Side-chain replacements in a minibinder against the BtuB plug domain

The target is the plug domain of BtuB, the vitamin B12 transporter of Escherichia coli.

Target sequence: PRSTVLAPTTVVTRQDIDRWQSTSVNDVLRRLPGVDITQNGGSGQLSSIFIRGTNASHVLVLIDGVRLNLAGVSGSADLSQFPIALVQRVEYIRGPRSAVYGSDAIGGVVNIITT

Starting binder sequence: SHLSREEAGKLAKEIRRELAKEFAKEGSKLSLKDIIKIVFKVLKKYGIKLGKVMVNLYRYLDPKGYYKKNGYSKKLLKDIRNVIVDTVYEEASQ

All structures and binding effects here come from computation, not experiment.

The first candidate is G27→L/K29→T/K69→Q, at binder loop positions with no steady hold on the target. It is predicted to be a better binder than the starting design and becomes the incumbent. The new residues make no lasting contact either, but binder I36 now meets target F82, and binder Y67 meets target L46. The benefit may be indirect, and no single replacement can take the credit.

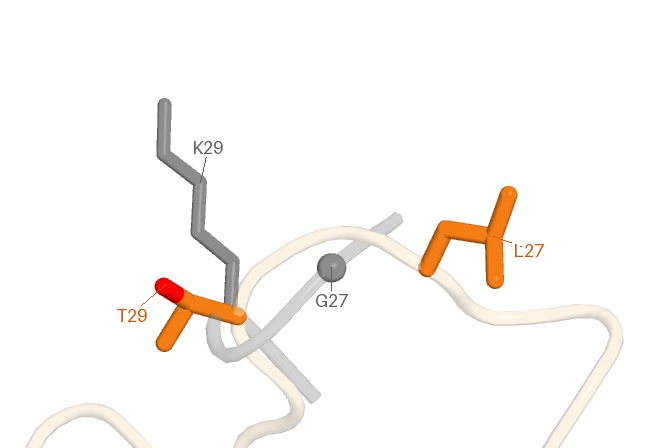
G27→L/K29→T, with old side chains gray and new ones orange; target residues, blue in close-ups, are too distant to appear here. Here and below, any dashes link polar atoms that lie close in one sampled model; some don't hold up in repeat predictions, and the text doesn't count them.

Next comes F40→D in the binder's second helix, where the phenylalanine rests against target L86 and T115. The replacement improves predicted binding and is kept. D40 still touches target L86, while binder K44 gains a hydrogen bond to target T115 and binder K49 a salt bridge to target D64. A plausible reading is that the small, acidic side chain makes room for K44, one helical turn away, and helps orient it.

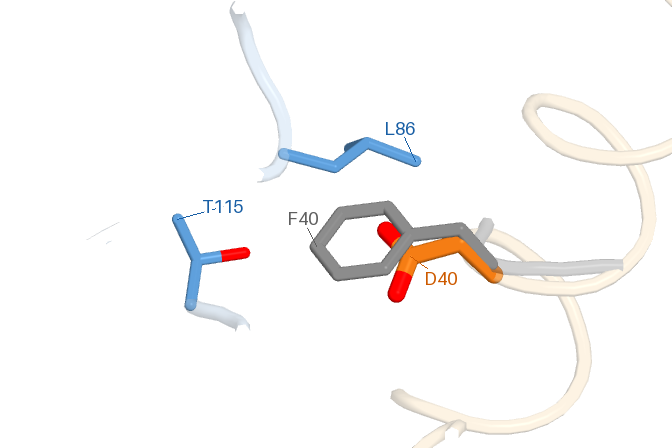
F40→D beside target L86 and T115.

In L30→E/Y58→I/P63→E/K74→R, only Y58, in the third helix, starts with a steady partner, target L68. Computed binding goes up, and all four replacements carry forward. I58 stays against target L68, binder K37 and M54 reach target L86 and I63 respectively, and binder K49 adds a hydrogen bond to target T114. Binder I36 and L50 let go of target F82. Isoleucine may fit this hydrophobic patch more compactly, though its effect is not isolated.

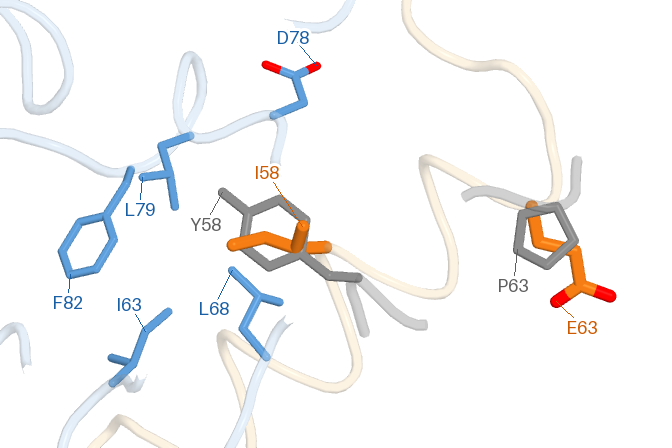
Y58→I/P63→E with target I63, L68, D78, L79 and F82.

I58→Y/R59→M/Y67→F/S73→D changes several contacts at once. In the incumbent, I58 touches target L68, Y67 touches target G44, and S73 has no steady partner. R59 hydrogen-bonds to the backbone of target R67 and L68 and leans on target L70. The prediction is a loss in affinity, so the incumbent stays. Y58 and F67 both spread over more of the target, but M59 merely rests on target N69. Losing arginine's hydrogen bonds may outweigh the extra aromatic packing.

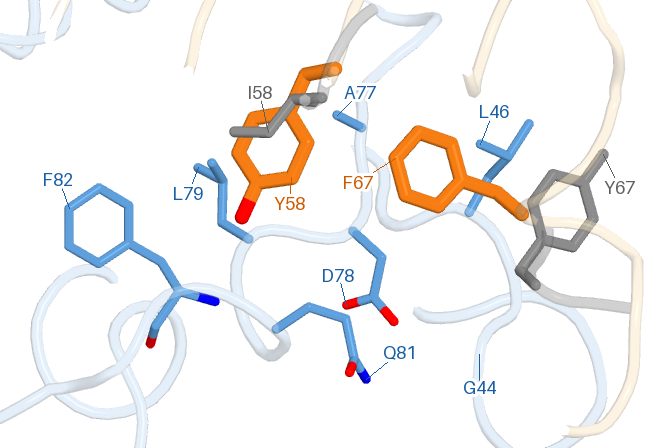
I58→Y/Y67→F with target L46, A77, D78, L79 and F82.

D40→K/R59→A/K68→R reverses the charge beside target L86, removes the arginine that grips the target backbone, and alters a loop lysine with no steady partner. Taken together, these appear to disfavor binding strongly in the prediction, and are dropped. The binder cannot be placed reliably, so there are no new contacts to read. Either the lost hydrogen bonds or a positive charge near binder K44 could be responsible.

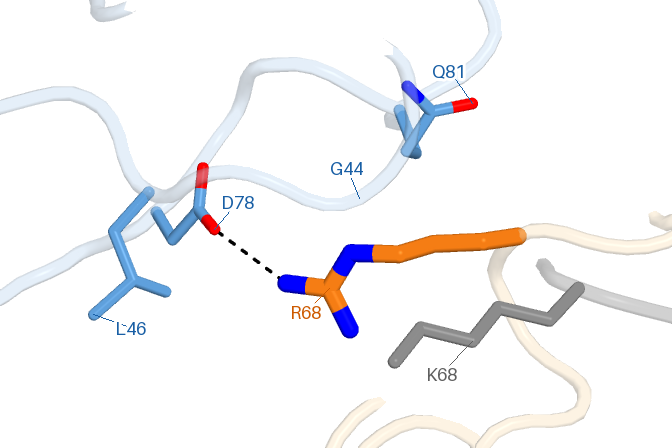
K68→R with target G44, L46, D78 and Q81, the old binder overlaid on the new pose.

K49→N replaces the loop lysine that forms a salt bridge with target D64 and hydrogen-bonds to target T114. In this variant, the modelled association is far weaker than in the incumbent, and no dependable binding arrangement emerges. Asparagine is shorter and neutral, so it probably cannot link those two partners.

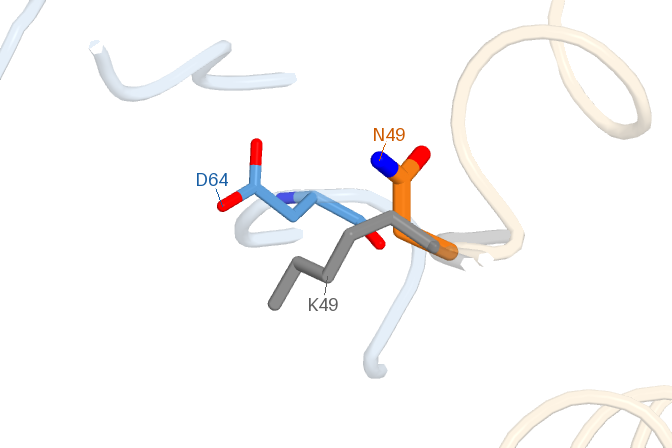
K49→N with target D64, the old binder overlaid on the new pose.

K52→F/V55→W/D62→I lies along the third helix. K52 touches target V66, V55 nestles among target I63, V66, R67 and L68, and D62 only grazes target L46. The variant is predicted to be a far worse binder than the incumbent, and its position on the target is uncertain. Tryptophan may be too bulky for the valine's niche, although the other replacements could contribute.

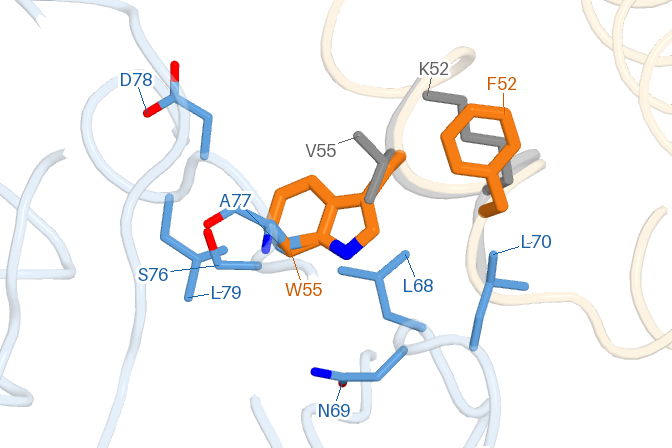
K52→F/V55→W with target L68, N69, L70 and S76 to L79, the old binder overlaid on the new pose.

In K33→R/R59→L/E63→I/Y67→F, the old K33 lies against target Q81 and P83, R59 holds the target backbone, E63 has no regular partner, and Y67 meets target G44. The set greatly weakens computed binding and leaves no trustworthy complex. Leucine's side chain cannot hydrogen-bond, which makes position 59 a reasonable suspect.

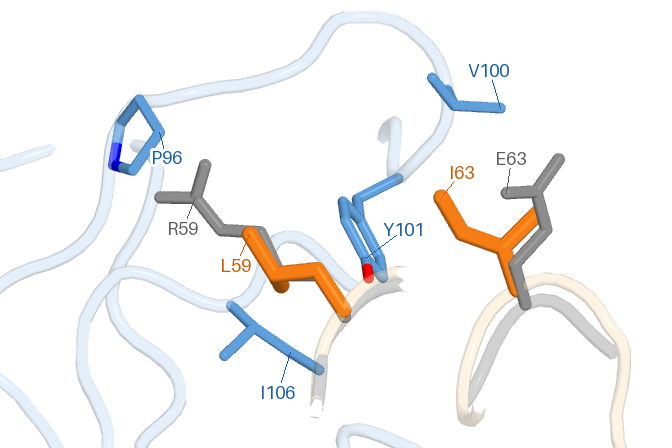
R59→L/E63→I with target P96, V100, Y101 and I106, the old binder overlaid on the new pose.

Y67→T shrinks the loop residue that touches target G44. Predicted binding stays about where it was, and the incumbent remains. T67 hydrogen-bonds to target S43 and the backbone of target G44, while binder R59 loses its bond to target L68. These changes may offset each other, and new hydrogen bonds often gain little because they replace bonds to water.

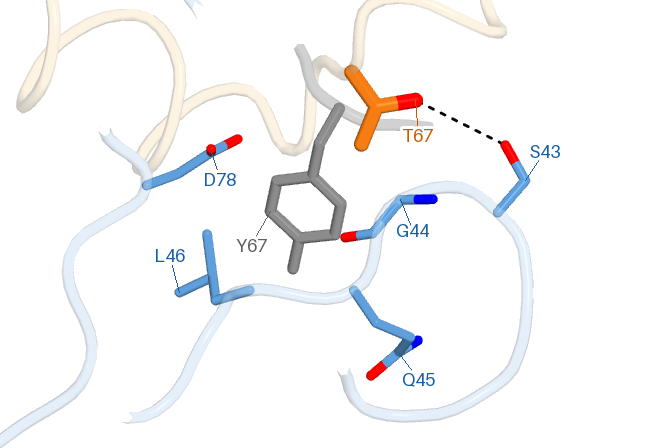
Y67→T with target S43, G44, Q45, L46 and D78.

K33→D/I58→Y/R59→K/D62→N alters the residues that meet, in order, target Q81 and P83, target L68, the target backbone at R67 and L68, and, faintly, target L46. The computed result is a large loss in affinity. D33 retains only target P83, and K59 rests on target L70 without the backbone hydrogen bonds, though Y58 adds target I63. Positive charge alone seems unable to reproduce the bonding of arginine's guanidinium group, but the loss cannot be assigned to one replacement.

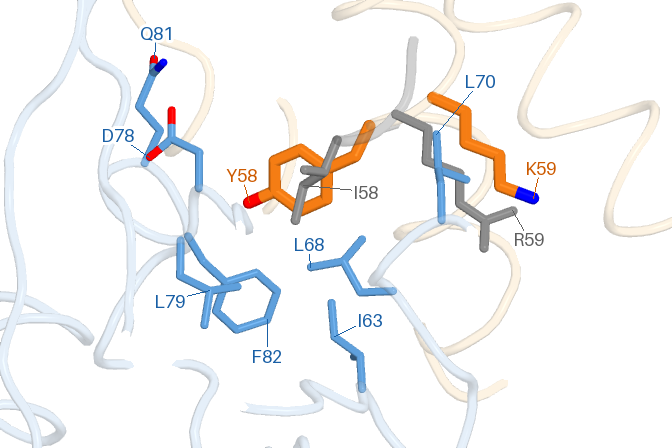
I58→Y/R59→K with target I63, L68, L70, Q81 and F82.

D40→F returns the aspartate beside target L86 to the original phenylalanine. Taken on its own, it appears to disfavor binding in the model, so D40 stays. The ring regains target T115, while binder K44 loses its hold on that residue and binder K37 leaves target L86. Hydrogen bonds gained elsewhere evidently do not compensate. This supports the idea that the ring competes with K44.

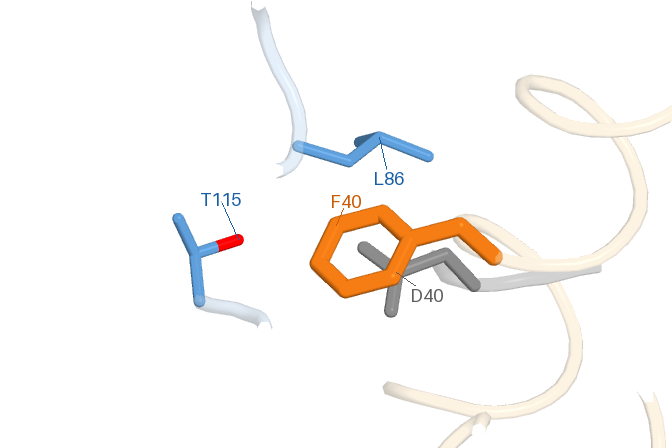
D40→F beside target L86 and T115.

L32→T changes a second-helix leucine lying against target Q81. The predicted association is far weaker than in the incumbent, with no reliable placement of the binder. Threonine is shorter, more polar and less comfortable in a helix, so it may disturb the contact, the binder's own fold, or both.

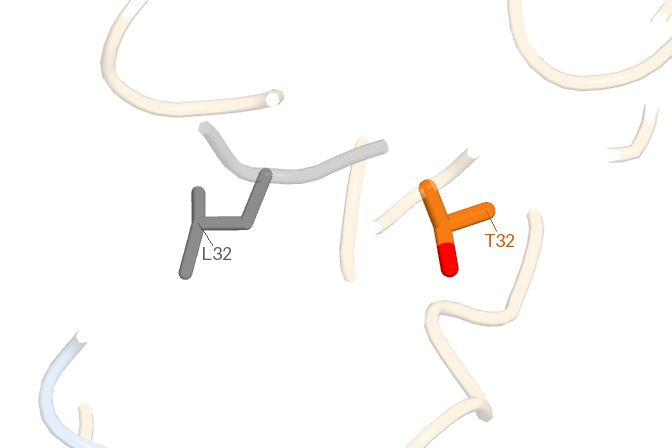
L32→T, the old binder overlaid on the new pose, with no target residue near enough to draw.

K49→L puts a hydrophobic side chain in place of the lysine linking target D64 and T114. This variant is expected to be a far worse binder than the incumbent, and its contacts cannot be assigned with confidence. Since asparagine and leucine fare alike, the position probably needs lysine's reach and charge.

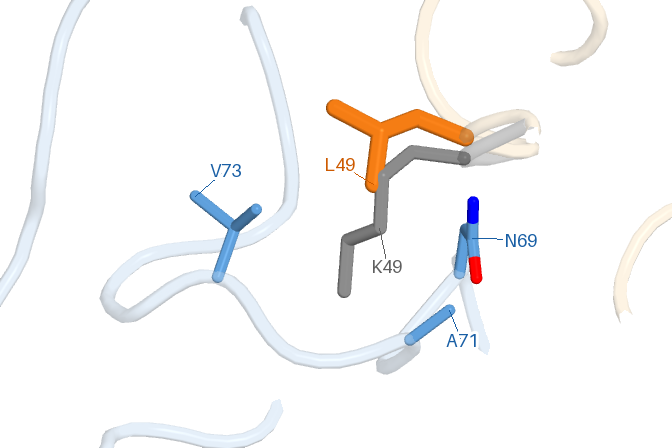
K49→L with target N69, A71 and V73, the old binder overlaid on the new pose.

M54→Y/V55→I/I58→F/D62→M enlarges four third-helix residues. M54 touches target I63 and F82, V55 and I58 share target L68, and D62 brushes target L46. The combination sharply weakens modelled binding, and no convincing docked arrangement results. Crowding of an already close-fitting surface is a plausible cause.

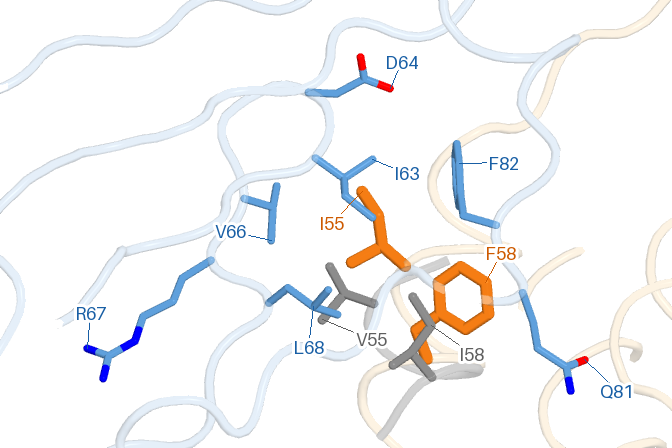
V55→I/I58→F with target I63, V66, R67, L68 and F82.

Y67→F removes just the hydroxyl from the ring beside target G44. Computed binding essentially stays put, and the tyrosine is retained. F67 keeps that contact and adds target L46 and D78, without evident benefit. The hydroxyl seems dispensable, which suggests that the earlier candidates containing Y67→F suffer from their other replacements.

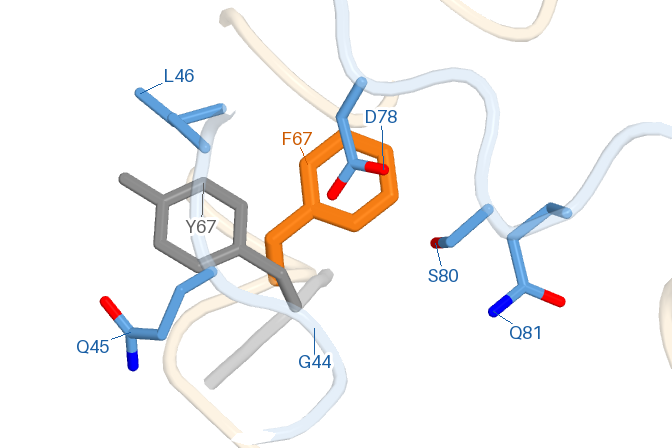
Y67→F with target G44, Q45, L46, D78, S80 and Q81.

Y66→T/Y67→I/Y72→S replaces three loop tyrosines: Y66 has no steady partner, Y67 touches target G44, and Y72 hydrogen-bonds to target Q81. The prediction is a loss in affinity. T66 takes over the contact with target G44, while I67 and S72 make no lasting contact. Because position 67 tolerates other residues, the lost Y72 bond or a reshaped loop is the likelier cause.

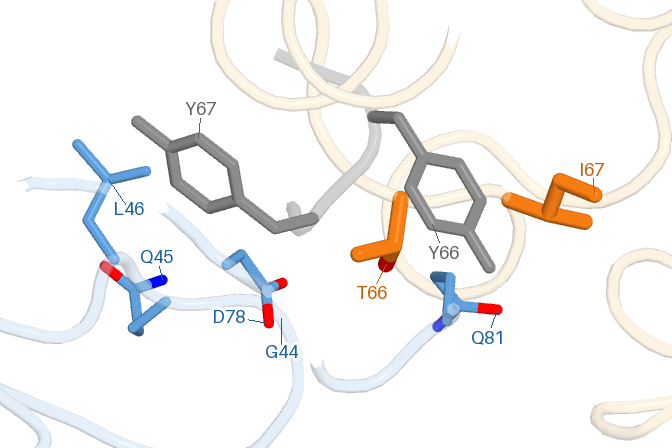
Y66→T/Y67→I with target G44, Q45, L46, D78 and Q81.

The best design overall is the third candidate, which carries G27→L/K29→T/L30→E/F40→D/Y58→I/P63→E/K69→Q/K74→R. It is predicted to bind far better than the starting design, and its interface is modelled with confidence.

Final binder sequence: SHLSREEAGKLAKEIRRELAKEFAKELSTESLKDIIKIVDKVLKKYGIKLGKVMVNLIRYLDEKGYYKQNGYSRKLLKDIRNVIVDTVYEEASQ

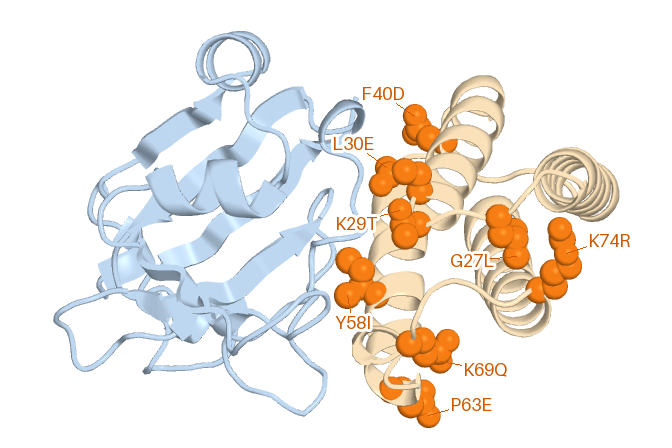
The final complex, with the target pale blue, the binder pale orange, and side chains that differ from the start as orange spheres.

The predictions favor a binder that covers target I63, V66, L68 and F82 with moderately sized hydrophobic side chains, here M54, V55 and I58, flanked by long, basic ones. Lysine at binder position 49, facing target D64 and T114, has direct support from single replacements. Arginine at 59, bonding to the target backbone, is also favored, though it is only ever replaced alongside other residues.

On the binder's second helix, the predictions prefer leucine at 32 against target Q81, and aspartate over phenylalanine at 40, apparently freeing binder K44 to reach target T115. Binder position 67 accepts tyrosine, phenylalanine or threonine, while Y72 may be worth keeping for its hydrogen bond. The changes to avoid are neutral residues at 49, threonine at 32 and, on the less direct evidence of combined replacements, loss of R59 or added bulk around V55.